A binder at this site had to cover exposed aliphatic and methionine side chains while accommodating the basic residues and loop backbone around them. The target was a lipid/polyisoprenoid-binding YceI-like domain-containing protein from Flavobacterium, and the binder was a 72-residue helical minibinder. All structures and binding outcomes described here were computed predictions, and none came from an experiment.

Target sequence: MKQKVALIVMGLAFSFLLGNAKPISTIINPNTIIIDRLEIEILGNSTVGKYNCANSLSYRDTIFLDSNTRNSLKSEISMTNFECGNRIMNKDLKTTVKATKFPKSTVTISNIKPFGTNYKCSLNFRITDKTLSYQNLTLKNNKESLDGTVAVKFSDIALEPPTKMGGIIKVKDEFVIHFVLFKL

Starting binder sequence: MNRSKMTKRELIEEMVRIFEEFKENGLDVDALEEEMLRVAPGMPPDELAENVELLAFHAERAKREAEAAAAQ

Folding the sequences together gives this model.
Amino acid sequence: MKQKVALIVMGLAFSFLLGNAKPISTIINPNTIIIDRLEIEILGNSTVGKYNCANSLSYRDTIFLDSNTRNSLKSEISMTNFECGNRIMNKDLKTTVKATKFPKSTVTISNIKPFGTNYKCSLNFRITDKTLSYQNLTLKNNKESLDGTVAVKFSDIALEPPTKMGGIIKVKDEFVIHFVLFKL
Amino acid sequence: MNRSKMTKRELIEEMVRIFEEFKENGLDVDALEEEMLRVAPGMPPDELAENVELLAFHAERAKREAEAAAAQ
Repeated sequence: MKQKVALIVMGLAFSFLLGNAKPISTIINPNTIIIDRLEIEILGNSTVGKYNCANSLSYRDTIFLDSNTRNSLKSEISMTNFECGNRIMNKDLKTTVKATKFPKSTVTISNIKPFGTNYKCSLNFRITDKTLSYQNLTLKNNKESLDGTVAVKFSDIALEPPTKMGGIIKVKDEFVIHFVLFKL
Repeated sequence: MNRSKMTKRELIEEMVRIFEEFKENGLDVDALEEEMLRVAPGMPPDELAENVELLAFHAERAKREAEAAAAQ
């Protein structure tokens, strides 16, 4: 490997022009996973239909599967960046999650370990001044991503689901968080 | 559609049209429609306009879902 690069450099060599032309050692290590994007999706139901709100962010980090302390990811999420496909729903989500007072949340996916063709992990999701914690979640191993889901209640994090028209239009207390770790 | 410029009567008529779209897509919304029509006349116009816009969004989504299911 070095010899082929050295032969090319030697053919053109001045001492001034001789940089060490090492090959860039970019290898896919089976004990590492490189993540380059994170998506958080909230999926739920209301009296007027299903809804989904997505938050996608550039994120680059590496999971070291053979490490007890580096087999994790941590990301800060802007709570104002959720997109629900409708301006009224976007506003309602910001109010519901108190985005003005708590504009940032933290997602931590930790203890990522192989489990068959998939992975197991722990999830910590700090939203407002509350924390959701889950153990032994399955991260589904897809070609381009690792996917996880959790069922959540607004009441479990002391949030009020939005209502309109005196409660005629209301969002159900139960929702799902779907998180997606996109592989490089 | 600019619902913020519609009168309350126009907004209520629009709401009825949107509920017909829900029903055309197979959704049972009669109870929801009855309750919304009961409270809509007493609602501030800006609030009513927002709720009609939200209802229209969900009706369009229901239509797309019905069309996708029929295509399978």

In the starting model, binder helix 2 and the following loop lay against the target loop bearing M165, I168 and I169. Helix 3 ran from the target's R87, I88, M89 and K91 to its V48 and N52. Each design was compared with the working design, meaning the best obtained up to that point. All replacements were in the binder.

The first design carried E65R, at a helix 3 glutamate with no steady target contact. The replacement was predicted to hurt binding. R65 only grazed target K50, and may have brought like charges together without any compensating interaction.

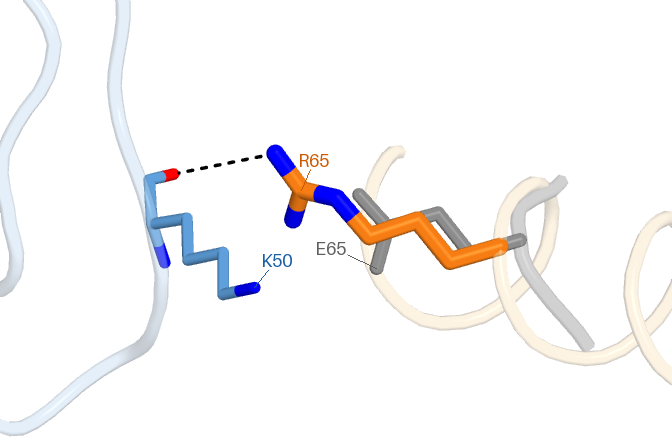
E65R beside target K50, with the old side chain in gray, the new one in orange and target residues in blue. Dashes in these pictures mark polar contacts in a single prediction; the text goes by what most predictions agree on, which may be fewer bonds.

The next design combined F22Y, E35Q, E53D and F57M. F22 had grazed target V48, E35 had rested on I168, E53 had paired with R87 and touched I88, and F57 had covered G85, N86 and M89. The combination probably impaired binding. Y22 hydrogen-bonded to the target's V48 backbone and Q35 kept I168, but D53 lost R87 and M57 lost G85. Binder E50 also lost its salt bridge to target K91. The lost ion pairs and packing may have outweighed the gains.

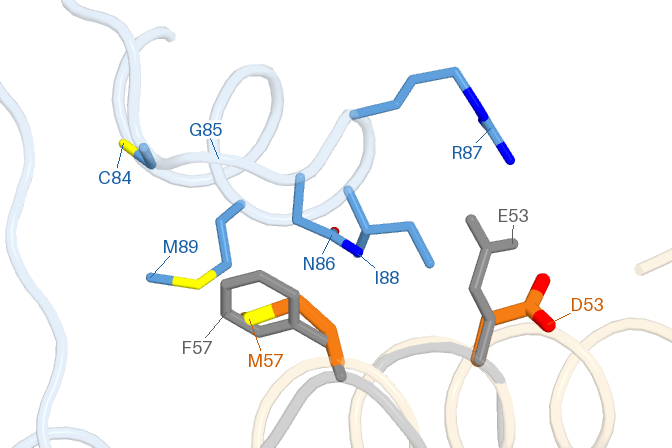
F57M and E53D with target residues C84 to M89.

E53I altered only the helix 3 glutamate that paired with target R87 and lay against I88. The model suggested much lower affinity. I53 still packed on I88 but could not form the salt bridge, which implied that charge mattered more here than nonpolar contact.

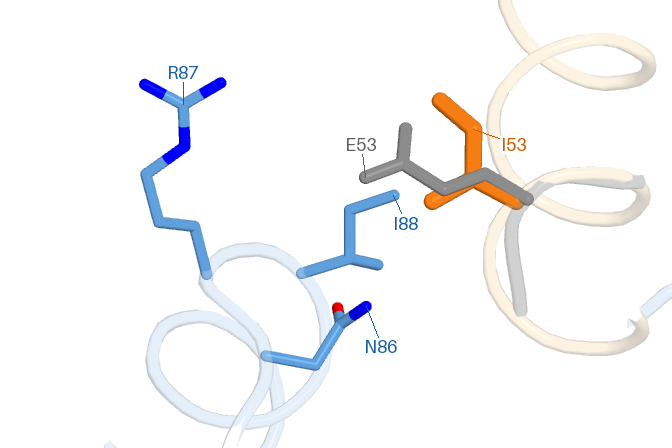
E53I with target N86, R87 and I88.

F22R, M43D, E50A and E53R were introduced together. F22 had lain near target V48, M43 had touched M165, and E50 and E53 had paired with K91 and R87. Binding would probably be severely compromised by this set. No reliable bound arrangement emerged, so new contacts could not be assigned. Removing both carboxylates and placing an arginine opposite target R87 were plausible causes.

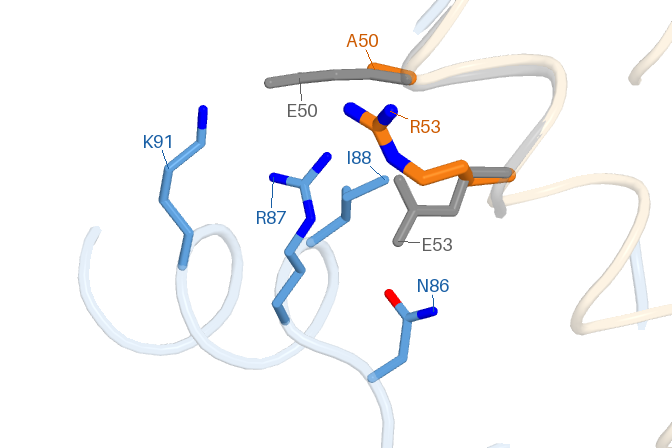
E50A and E53R, overlaid on the working design's pose, with target N86, R87, I88 and K91.

Another design comprised S4K, L32I, M36S and H58F. S4 had made no steady contact, L32 had brushed target T47, V48 and I168, and M36 had packed on M165 and I169. H58 had lain on target V48 and G49, hydrogen-bonding to the V48 backbone. The set likely favored complex formation, and it became the working design. F58 gave up the hydrogen bond but extended its packing to target Y51 and M89, while I32 settled on T47 and I168. Binder F22 and L55 now packed on target V48 and I169, respectively. Broader nonpolar contact may have outweighed the slighter contact of S36 and the approach of K4 to target R87, although no replacement could be credited alone.

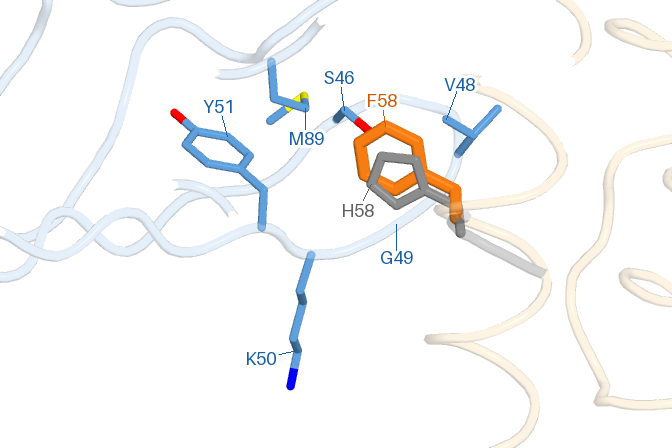
H58F with target S46, V48, G49, K50, Y51 and M89.

L54E changed a helix 3 leucine that packed on target M89 and K164. It was expected to decrease binding. E54 formed a salt bridge with K164, but also sat against the target's I88 and M89 and near its D92. Partial burial of a carboxylate beside another acid probably cost more than the ion pair returned.

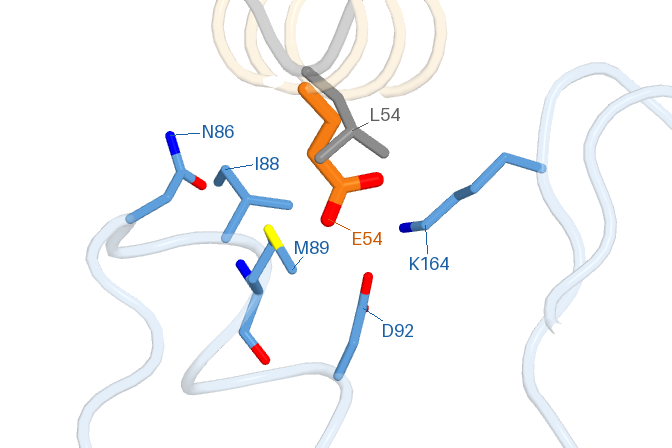
L54E with target N86, I88, M89, D92 and K164.

F22Q, E35Y, E53D and E65A formed the next design. F22 had packed on target V48 and E35 on I168, while E53 had paired with R87 and E65 had grazed K50. Together they were predicted to weaken binding. Y35 added target M165, but Q22 scarcely reached V48, A65 made no steady contact, and D53 again lacked the R87 bridge. Aspartate was perhaps too short, though packing also shifted elsewhere.

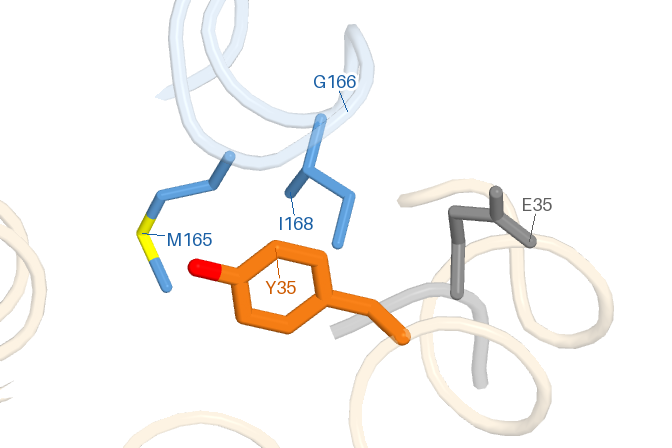
E35Y with target M165, G166 and I168, the earlier binder being overlaid on the new pose.

E14D shortened a helix 1 residue that had no steady target contact. It probably made little difference to binding and was not kept. D14 likewise stayed clear of the target and preserved the charge.

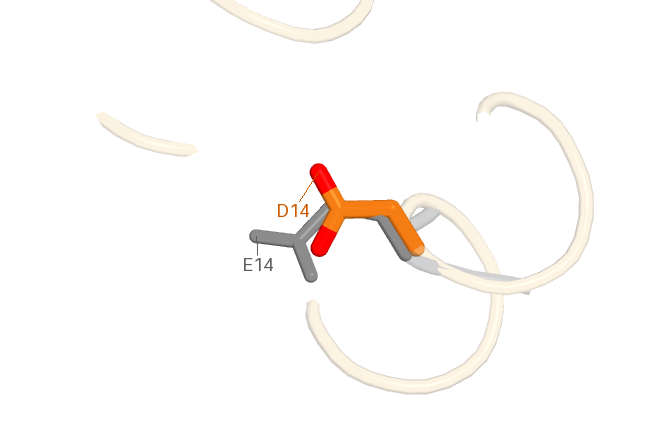
E14D, with no target residue close enough to be drawn.

L54M, L55E, F57S and F58Y all fell on helix 3. L54 had contacted target M89 and K164, L55 had contacted I169, and the phenylalanines had spanned the surface from N86 to V48. The model put affinity far below that of the working design. M54 packed on target I88 and M89, and Y58 remained broadly engaged. S57 hydrogen-bonded to target N86 but lost G85 and M89, and E55 set a charge against I169. Either of the latter replacements could have contributed.

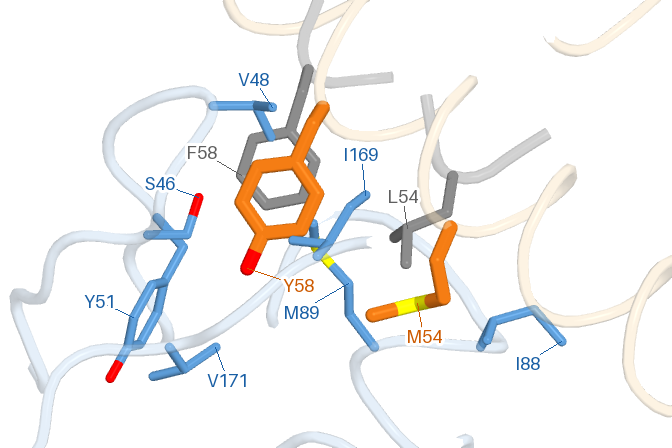
F58Y and L54M with target S46, V48, Y51, I88, M89, I169 and V171.

F57W enlarged the ring lying over target G85, N86 and M89. Binding would probably be about the same with this replacement, which was not kept. W57 preserved those contacts, reached target Y51 and hydrogen-bonded to the G85 backbone. The site evidently had room for an indole, but the contacts did not explain the absence of a gain.

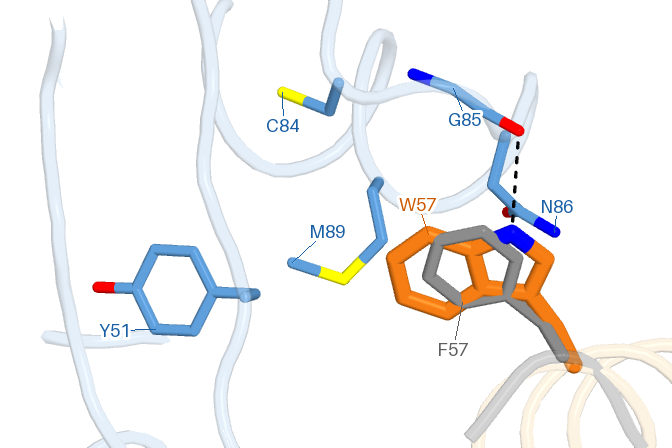
F57W with target Y51, C84, G85, N86 and M89.

L55R replaced the helix 3 leucine resting on target I169. It likely disfavored complex formation strongly. R55 still touched I169 but found no acidic partner on the target, so the penalty may have come from holding a charge in nonpolar surroundings, as with E55.

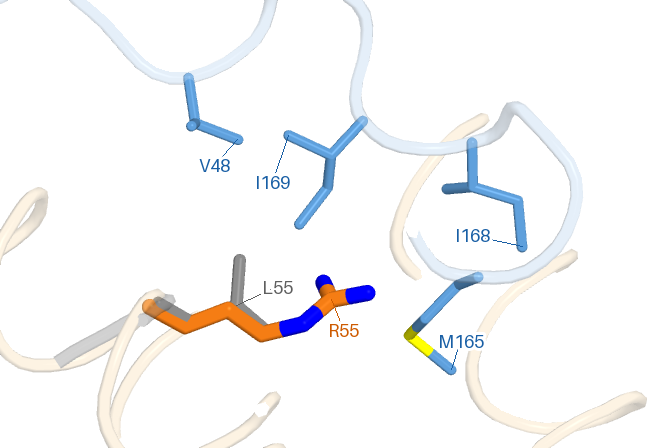
L55R with target V48, M165, I168 and I169.

M43L altered the loop methionine packed against target M165. The computed change in binding was negligible, and M43 was retained. L43 made the same contact, suggesting that either nonpolar side chain sufficed.

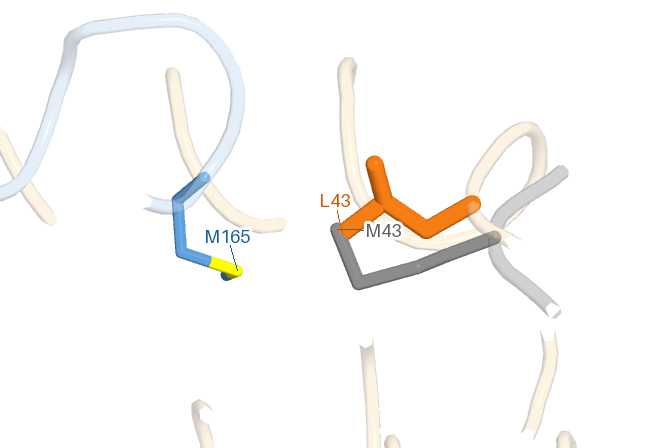
M43L with target M165.

F57M was next tested alone, removing the ring that covered target G85, N86 and M89. It was predicted to reduce binding. M57 kept N86 and M89 but not G85. Binder F58 also lost target M89, and binder R61 lost a hydrogen bond to the target's K50 backbone. The flat ring may have helped to seat its neighbors as well as covering the glycine.

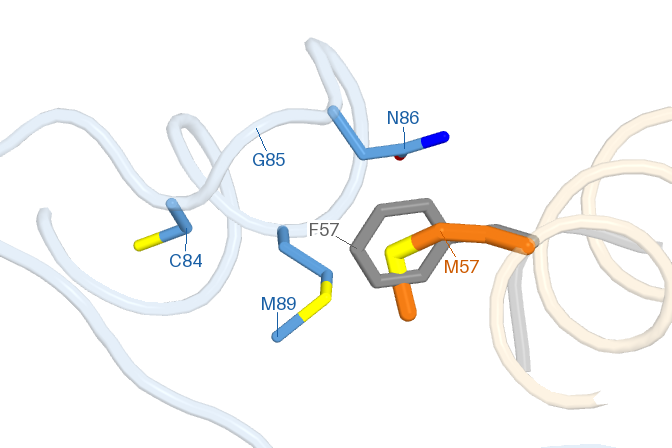
F57M with target C84, G85, N86 and M89.

E35M, M43K, F57H and F58L were then combined. E35 had touched target I168 and M43 had touched M165, while F57 and F58 had shared M89, with F58 also covering V48, G49 and Y51. The set probably impaired binding severely. M35 and K43 kept their partners, but H57 lost M89 and L58 retained only V48. Reduced aromatic coverage was a likely contributor, as was the new charge beside target M165.

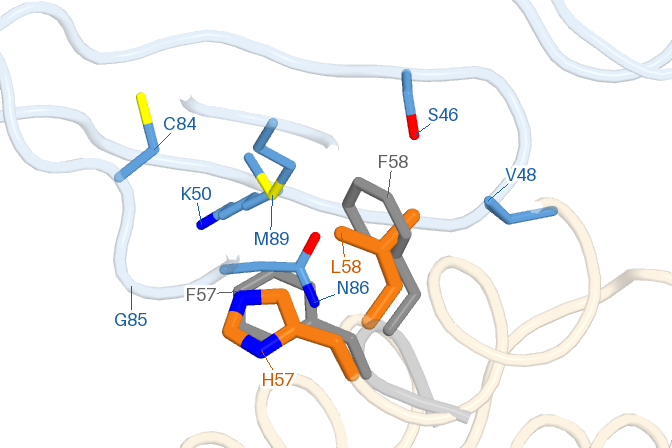
F58L and F57H with target S46, V48, K50, C84, G85, N86 and M89.

F57Q put an amide in place of the ring over target G85, N86 and M89. The model suggested lower affinity than before. Q57 packed only on N86, and binder E53 lost its bridge to target R87. A new ion pair between binder E50 and target K164 apparently did not compensate.

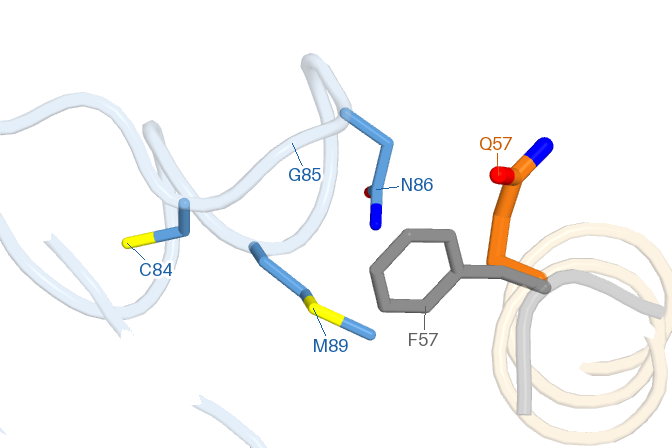
F57Q with target C84, G85, N86 and M89.

A further design carried M15L, M43P, L54R and F58G. M15 had brushed target M165 and M43 had packed on it, L54 had contacted M89 and K164, and F58 had reached from V48 to M89. With these replacements, binding would probably be far weaker. The complex could not be modelled with confidence. Glycine removed a large packing surface and may have destabilized helix 3, while R54 would have faced target K164.

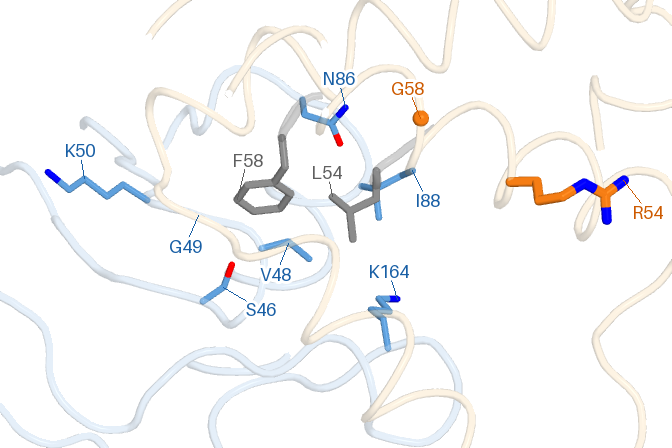
F58G and L54R, overlaid on the working design's pose, with target S46, V48, G49, K50, N86, I88 and K164.

N51V replaced a helix 3 asparagine lying against target M165. It likely favored complex formation and was carried into the working design. V51 kept that contact and binder V39 also packed on M165, although binder I32 lost target I168. A nonpolar side chain presumably suited the methionine better than an amide that had to shed water.

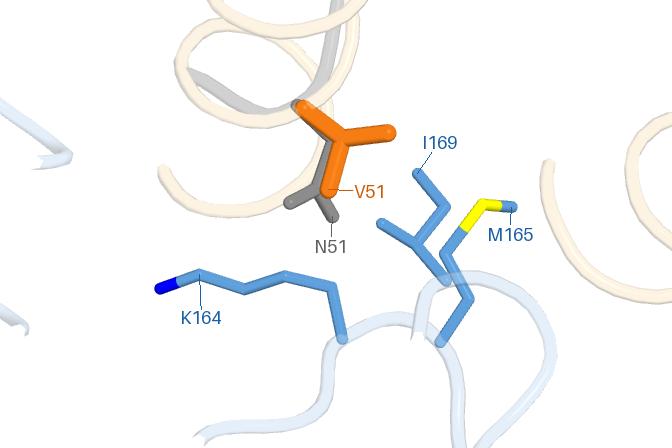
N51V with target K164, M165 and I169.

E35G, V51T, F57E and E65D were applied to this new working design. E35 had packed on target I168, V51 on M165 and F57 on G85, N86 and M89, while E65 had grazed K50. Predicted binding was essentially unchanged, and the set was not adopted. T51 kept M165, but G35 scarcely touched I168, E57 retained only N86, and D65 made no steady contact. Binder R61 exchanged its hydrogen bond to target N52 for one to the C84 backbone and packed on M89. This shift may have offset the loss of the ring, so an aromatic residue at binder position 57 was not indispensable in every context.

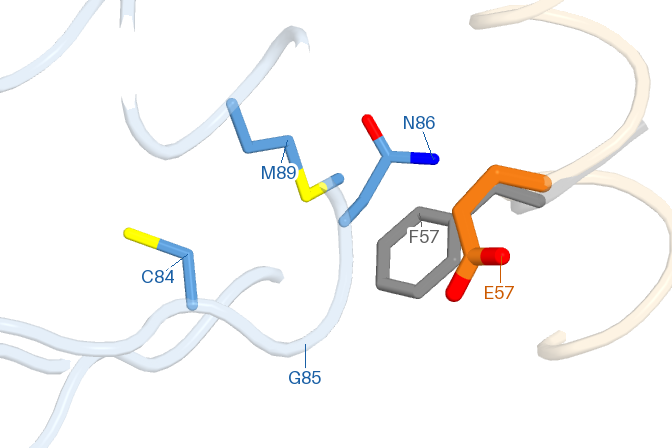
F57E with target C84, G85, N86 and M89.

The best design overall carried S4K, L32I, M36S, N51V and H58F. It was predicted to bind far better than the starting binder, and its interface was modelled with confidence.

Best binder sequence: MNRKKMTKRELIEEMVRIFEEFKENGLDVDAIEEESLRVAPGMPPDELAEVVELLAFFAERAKREAEAAAAQ

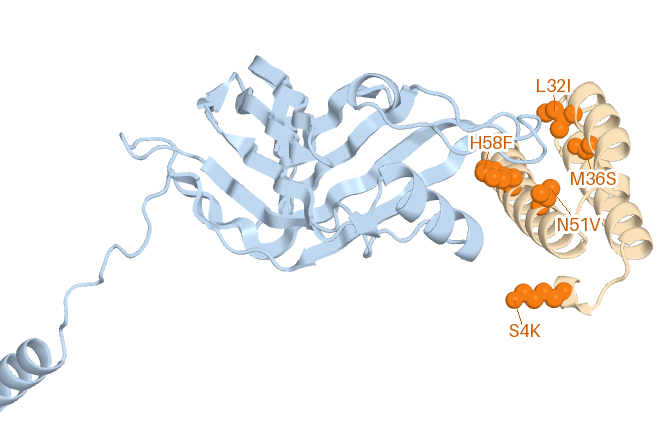
The whole final complex, with the target in pale blue, the binder in pale orange and side chains that differ from the start as orange spheres.

The predictions favored a nonpolar interface with acidic residues toward the target's basic edge. Binder E53, paired with target R87, had the clearest single-replacement support among the charges, and E50 complemented target K91. Phenylalanine or tryptophan at binder position 57 suited target G85, N86 and M89. F58 extended this cover to target V48, G49 and Y51, although its contribution was never isolated. Binder L54 and L55 suited target M89 and I169, respectively, while valine at binder position 51 and methionine or leucine at 43 suited target M165.

The predictions disfavored charged side chains at binder positions 54 and 55, loss of the glutamate at 53, and arginine at 65. Methionine or glutamine at 57 and small side chains at 58 also accompanied weaker predicted binding. Added hydrogen bonds or salt bridges offered no assured benefit when they came at the expense of nonpolar packing.